# Interface substitutions in a nanobody against RepB

A glutamate beside the nonpolar side chains of a helix marked the site on the target, protein RepB from Lactobacillales. All structures and binding effects described here were computed, not measured.

Target sequence: MENENRTDWTLPRKNLNPKTKQPYKRGRNWWIVVYPESLPENWKEIISTEPVAISPLHDKDVNADGTKKKPHYHIVFNYKGNKSFEQMDEMARVLRAPIPERVLLQSFK

Starting nanobody (VHH): QLQLVESGGGLVQAGGSMRLSCAASRNNIQFTVGWHRQAPGKQRELVAKIFYDVPTYADSVKGRFTISRDNTKNTVYLQMNSLKVEDTAVYYCAAIPFSTNEEYWGQGTQVTVSS

Predicted starting complex, target first:
Amino acid sequence: MENENRTDWTLPRKNLNPKTKQPYKRGRNWWIVVYPESLPENWKEIISTEPVAISPLHDKDVNADGTKKKPHYHIVFNYKGNKSFEQMDEMARVLRAPIPERVLLQSFK
Amino acid sequence: QLQLVESGGGLVQAGGSMRLSCAASRNNIQFTVGWHRQAPGKQRELVAKIFYDVPTYADSVKGRFTISRDNTKNTVYLQMNSLKVEDTAVYYCAAIPFSTNEEYWGQGTQVTVSS
Repeated sequence: MENENRTDWTLPRKNLNPKTKQPYKRGRNWWIVVYPESLPENWKEIISTEPVAISPLHDKDVNADGTKKKPHYHIVFNYKGNKSFEQMDEMARVLRAPIPERVLLQSFK
Repeated sequence: QLQLVESGGGLVQAGGSMRLSCAASRNNIQFTVGWHRQAPGKQRELVAKIFYDVPTYADSVKGRFTISRDNTKNTVYLQMNSLKVEDTAVYYCAAIPFSTNEEYWGQGTQVTVSS
């Protein structure tokens, strides 16, 4: 289903990428980083109907300075139709996650 | 198929309060449910929406309107406080699932705020 027939449900009405000053690009594949300490209790139920893959807990990652990153999961959403940034941000807010990122074809590097 | 029925509209004096209800024919937790309003001669505008337990508001109603949901009754509410004459409009309940573009609309309920 294409979202060009969808009424604009965005609040605020316009959401521009601050770097490019253009609308965020749409895509079928999105990911968010979630932190266990921030997830709502019902997060598994929320994503249970979505086309997702959830990483194992990442608890061994390190920053460039050698300090440990906070434990986290990656949730990858793989849709058949394009989603806008605004749609994915709505889901990210429900999951209390940072800004969602669009997964490019080679972004799994 | 989802059917939506609004209720609670009417006449109220400025500064007053009113609660609108949007009853759905089935469970709607996976829908974004919102209240849109249309004043005479104006375009329809979204004033509040709720997805799961996360509400979002238009700037014009922040602090005055509260959207909430009772999933045991499949009902979404709009509590409108500190009403102004410019809030006069037909208020429509609408719902859209996260995964598709299929929108469902109620018939609307008139809210009239008199000075």

Numbering ran sequentially along each chain, not by an antibody scheme. The glutamate, Glu90, began in a salt bridge with binder Lys49, while binder Phe51, Tyr52, Val54 and Phe98 covered the surrounding helix. Target Trp9 lay against the framework, CDR1 and CDR3. Each mutant was compared with the baseline, the best design so far, and its substitutions were carried forward only where stated.

(1) The Y57R+T100Y mutant was predicted to bind about as well as the starting design. Binder position 57 only grazed target Leu11 with either side chain. In CDR3, Thr100 had brushed target Lys83, whereas the larger tyrosine packed against Arg6, Trp9 and Gln87. Binder Thr32 lost its hydrogen bond to Glu90, so gains and losses may have cancelled.

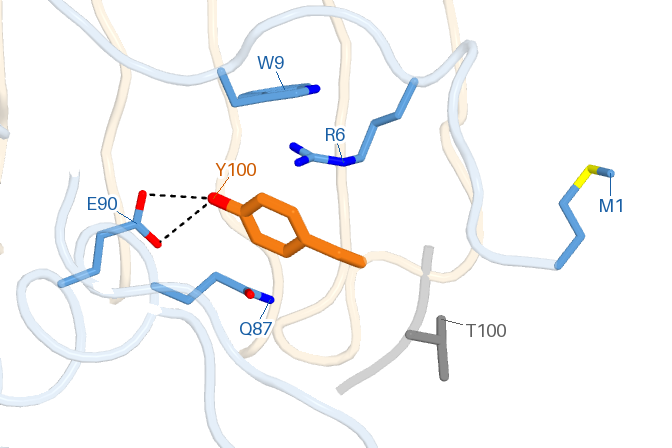
T100Y with target Met1, Arg6, Trp9, Gln87 and Glu90, showing the old side chain in gray, the new in orange and the target in blue. Here and below, any dashes link polar atoms that lie close in one sampled model; a bond that most other predictions lack is treated as absent in the text.

(2) At first pass, P55T+E103N seemed to help predicted binding, and it became the baseline. CDR2 position 55 lost a backbone hydrogen bond to target Arg93. In CDR3, Asn103 hydrogen-bonded to target Trp9 where glutamate had held Thr7, and the loop's backbone gained bonds to Arg6 and Gln87. CDR3 may have seated better, but neither substitution was tested alone.

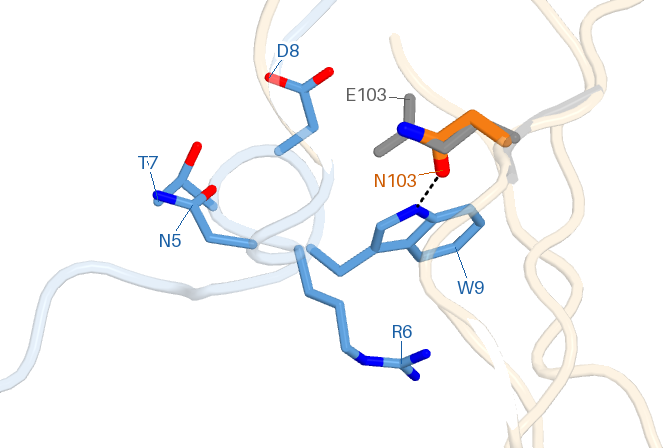
E103N with target Asn5, Arg6, Thr7, Asp8 and Trp9.

(3) When introduced into this binder, F51L had no clear effect on predicted binding. The CDR2 phenylalanine had rested on target Glu90, Met91 and Val94. Leucine kept all but Met91, suggesting that a smaller nonpolar side chain sufficed.

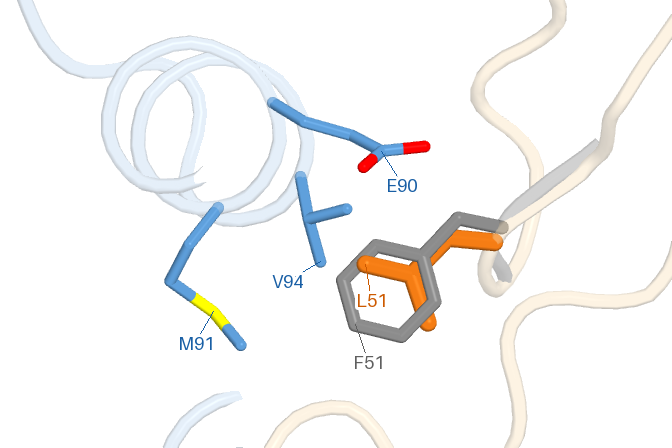
F51L with target Glu90, Met91 and Val94.

(4) The D53T mutant was predicted to bind about as well as the baseline. Neutral threonine gave up the salt bridge from CDR2 to target Arg96, while binder Thr56 gained packing against Leu11. The charge pair appeared dispensable.

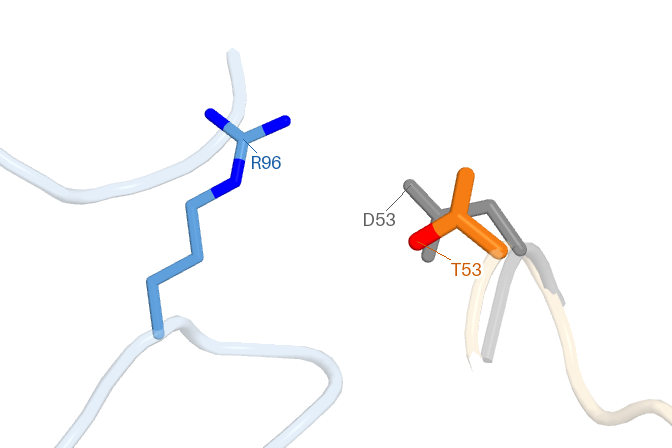
D53T with target Arg96.

(5) On a first look, D53T+I96E seemed neutral for predicted binding. The bridge to target Arg96 was again lost, and glutamate in CDR3 abandoned the packing of isoleucine against target Arg6 and Trp9. The binder shifted, and its Thr32 and Leu46 also left Trp9, which suggested that covering this ring was not essential.

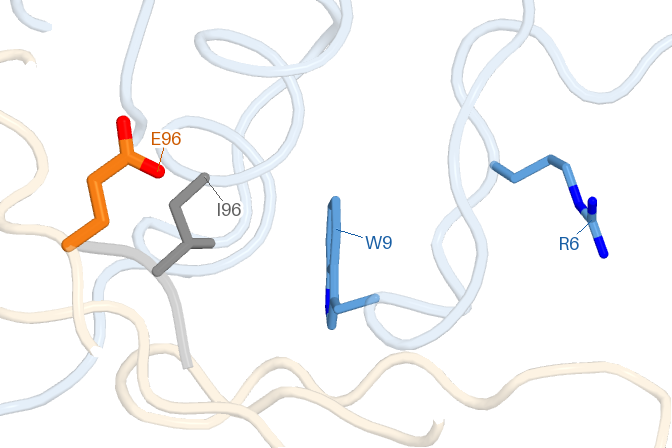
I96E with target Arg6 and Trp9.

(6) When placed in the baseline, A95L left predicted binding essentially unchanged. Ala95 in CDR3 had only skimmed target Trp9, and leucine found no stable partner despite its bulk. Binder Lys49 lost a salt bridge to target Glu86 without evident cost.

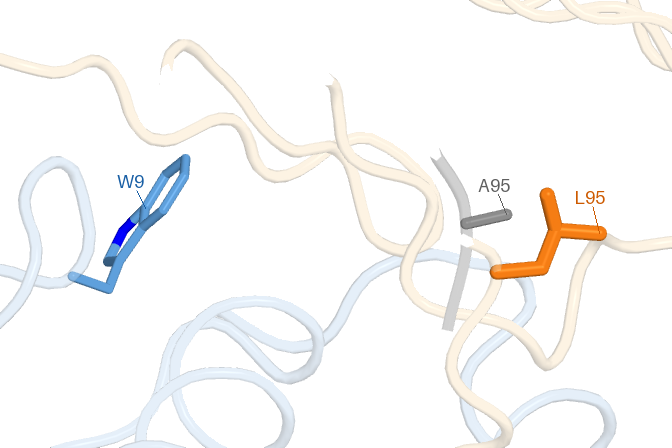
A95L with target Trp9.

(7) The K49D mutant was predicted to bind the target worse. The CDR2 lysine had formed salt bridges with target Glu86 and Glu90, lain against Trp9 and hydrogen-bonded to its backbone. Aspartate lost these contacts and set a negative charge near Glu90, making repulsion a likely cause. Backbone hydrogen bonds from CDR3 also disappeared.

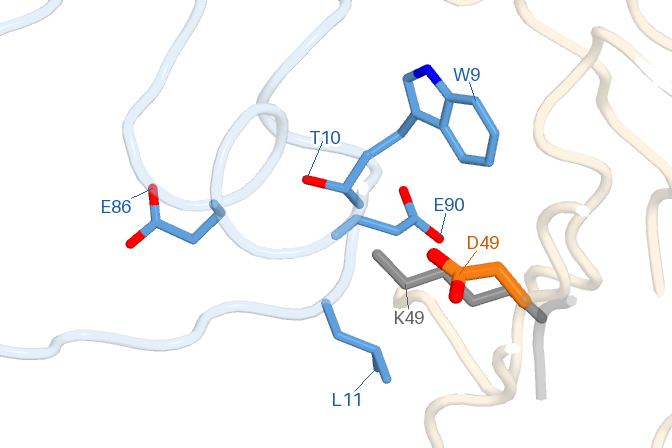
K49D with target Trp9, Thr10, Leu11, Glu86 and Glu90.

(8) At first pass, A58D+S99G+N103S seemed to hurt predicted binding. Asp58 in CDR2 remained at the fringe, by target Leu11 and Pro12, while Gly99 and Ser103 in CDR3 preserved the hydrogen bonds to Lys83 and Trp9. Binder Phe98 lost its packing against target Met88, but the contacts did not reveal which substitution was responsible.

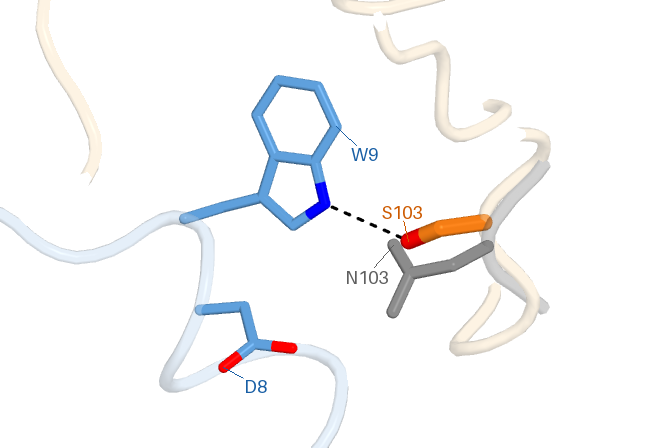
N103S with target Asp8 and Trp9.

(9) When introduced into this binder, P97L improved predicted binding and was carried forward. Proline's backbone had hydrogen-bonded to target Arg6, whereas leucine made no lasting contact. Nearby, binder Asn101 gained a hydrogen bond to the backbone of target Asn82, and Phe98 replaced Ser99 as backbone partner to target Lys83. Removing the rigid proline may have let CDR3 settle against this loop.

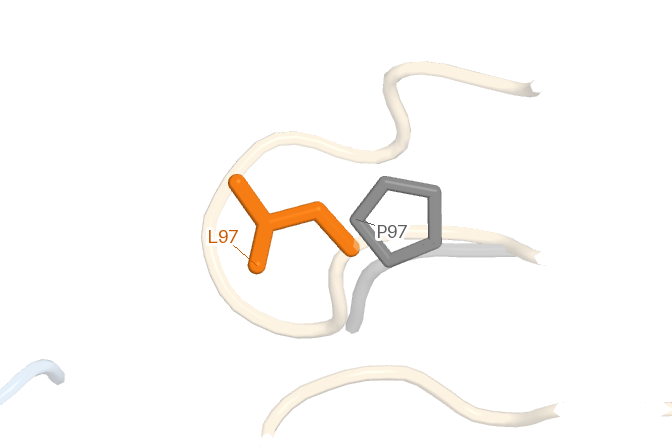
P97L, with no target residue near enough to be drawn.

(10) The F51L+N103E mutant was predicted to bind about as well as the new baseline. Leucine here matched the packing of phenylalanine against target Glu90, Met91 and Val94. Binder Glu103 kept the hydrogen bond to Trp9 and added a salt bridge to target Arg6, perhaps offset by the loss of the bridge from binder Lys49 to Glu86.

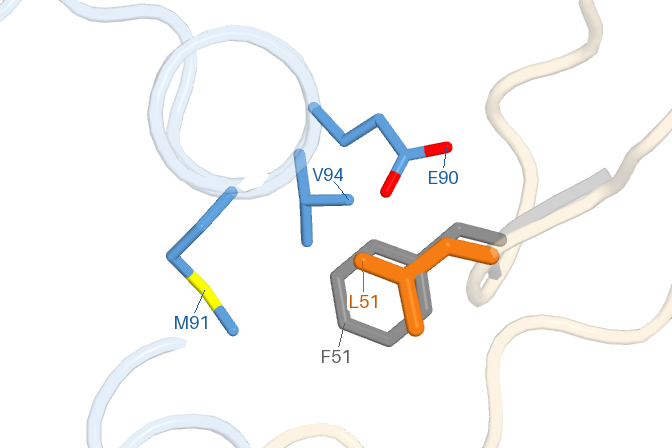
F51L beside target Glu90, Met91 and Val94.

(11) On a first look, Q30G+S99T+N103E seemed neutral for modelled binding. Glycine removed the packing of CDR1 Gln30 against target Thr49. In CDR3, Thr99 hydrogen-bonded to target Glu50 and Lys83, which serine had only brushed, and Glu103 added packing against Trp9. Together these exchanges brought no net advantage.

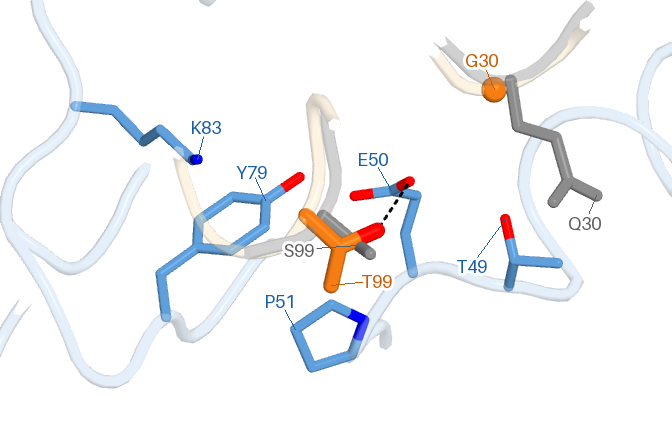
S99T and Q30G with target Thr49, Glu50, Pro51, Tyr79 and Lys83.

(12) When placed in the baseline, I96G+F98Q severely impaired predicted binding. Binder Phe98 had nestled among target Glu50, Gln87, Met88 and Met91. Glutamine offered hydrogen bonds to Lys83 and Gln87 but none of that packing, and Gly96 scarcely reached target Trp9. Since position 96 had tolerated glutamate, loss of the aromatic ring was the likelier cause, although it was not isolated.

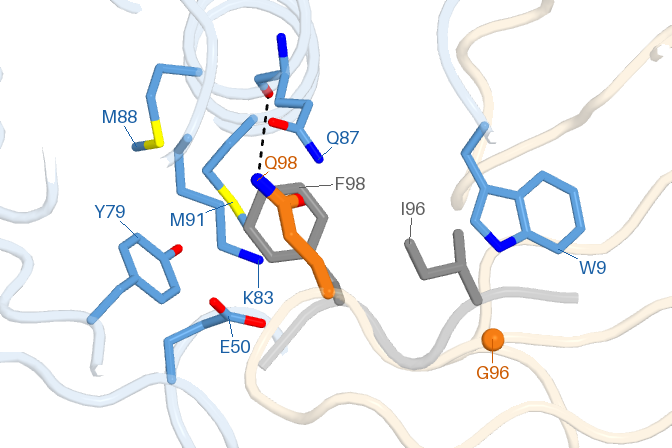
F98Q and I96G with target Trp9, Glu50, Tyr79, Lys83, Gln87, Met88 and Met91.

(13) The F51L+I96T+S99V mutant was predicted to bind better and became the baseline. Binder Val99 packed against target Pro51 and Tyr79, where serine had made only glancing contact. Leu51 gave up target Met91, Thr96 released Trp9, and the binder shifted so that its Thr32 and His36 also came off that ring. The new nonpolar contact was a plausible source of the gain, but the substitutions were made together.

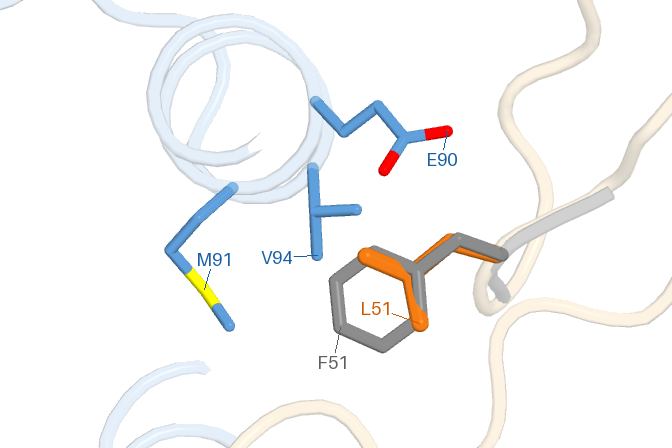
F51L near target Glu90, Met91 and Val94.

(14) At first pass, K49N+N101H seemed to hurt predicted binding greatly. Binder Lys49 had paired with target Glu86 and Glu90, and Asn101 had hydrogen-bonded to Asn82, Lys83 and Gln87. The mutant could not be placed reliably on the target, so its contacts and the share of each substitution remained unknown.

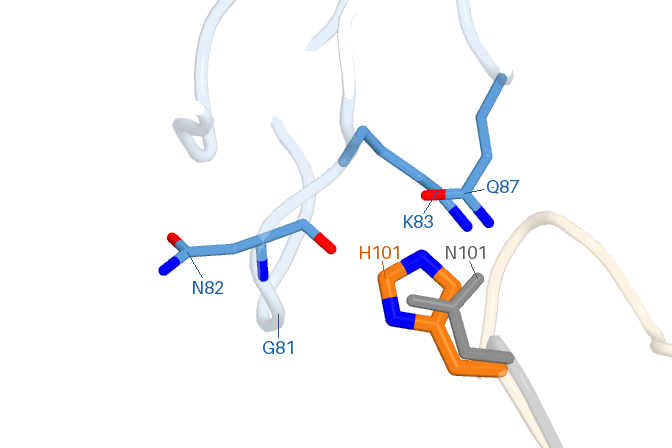
N101H laid onto the earlier design's pose, with target Gly81, Asn82, Lys83 and Gln87.

(15) When introduced into this binder, D53T+V99S impaired predicted binding. Threonine removed the salt bridge to target Arg96, and serine lost the packing of valine against Pro51 and Tyr79. Binder Thr32 and Thr56 also let go of target Glu90 and Pro12. D53T alone had been neutral on an earlier baseline, which pointed tentatively to position 99.

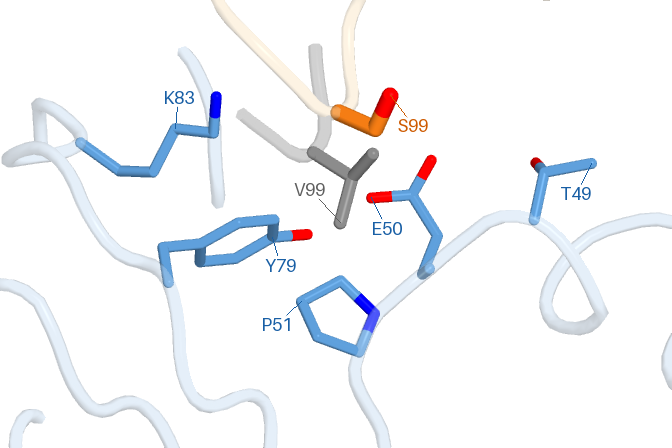
V99S with target Thr49, Glu50, Pro51, Tyr79 and Lys83.

(16) The N101Y mutant was predicted to bind far worse. In CDR3, tyrosine lay against target Lys83 and Gln87 and still hydrogen-bonded to Gln87, but lost the bonds of asparagine to Lys83 and the Asn82 backbone. This loop apparently suited a compact amide, able both to donate and to accept hydrogen bonds, better than a bulky ring.

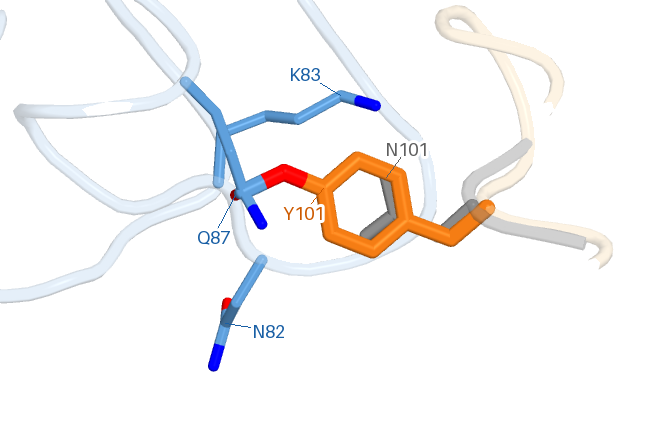
N101Y with target Asn82, Lys83 and Gln87.

(17) On a first look, K49H seemed neutral for predicted binding. Histidine replaced the salt bridges to target Glu86 and Glu90 with a hydrogen bond to Glu90, against which binder Thr32 now packed. A full positive charge therefore appeared unnecessary when the side chain could still engage this glutamate.

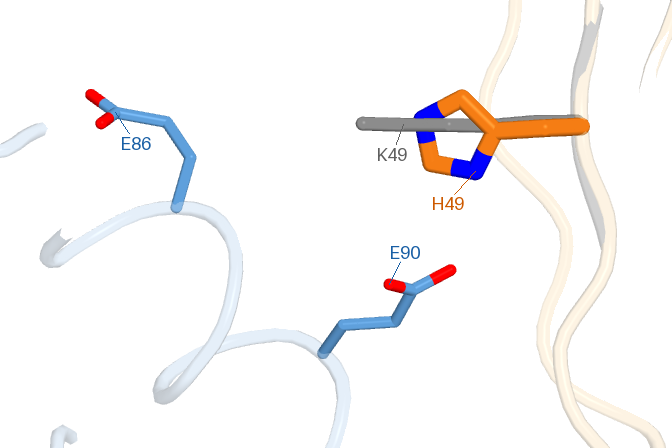
K49H with target Glu86 and Glu90.

The best design overall was mutant 13, which carried F51L+P55T+I96T+P97L+S99V+E103N relative to the start. It was predicted to bind far better than the starting nanobody, and its interface was modelled with confidence.

Final sequence: QLQLVESGGGLVQAGGSMRLSCAASRNNIQFTVGWHRQAPGKQRELVAKILYDVTTYADSVKGRFTISRDNTKNTVYLQMNSLKVEDTAVYYCAATLFVTNENYWGQGTQVTVSS

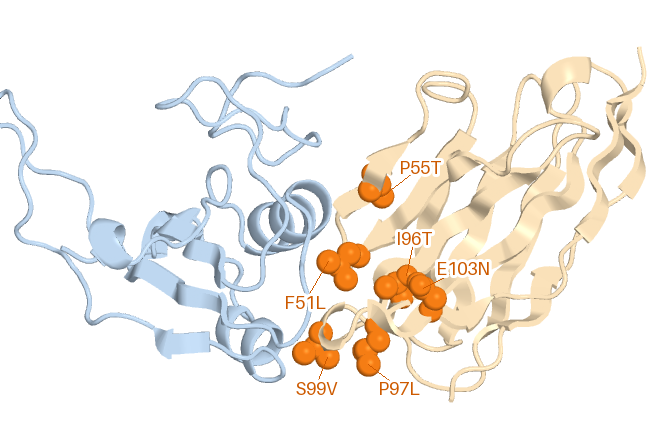
The final complex, with the target in pale blue, the binder in pale orange and side chains that differ from the start as orange spheres.

Overall, the predictions favored an interface carried by binder positions 49, 98, 99 and 101. In CDR3, they favored an aromatic ring at 98 against target Tyr79, Gln87, Met88 and Met91, and a small nonpolar side chain at 99 against Pro51 and Tyr79, both inferred from combined substitutions. Single substitutions supported asparagine at 101, bonded to target Asn82, Lys83 and Gln87, and leucine over proline at 97. In CDR2, position 49 suited lysine or histidine facing target Glu90, and position 51 accepted leucine or phenylalanine. Packing against target Trp9 and the salt bridge to Arg96 appeared optional. The predictions argued against a negative charge at 49, a bulky ring at 101 and, less directly, a polar replacement for Phe98.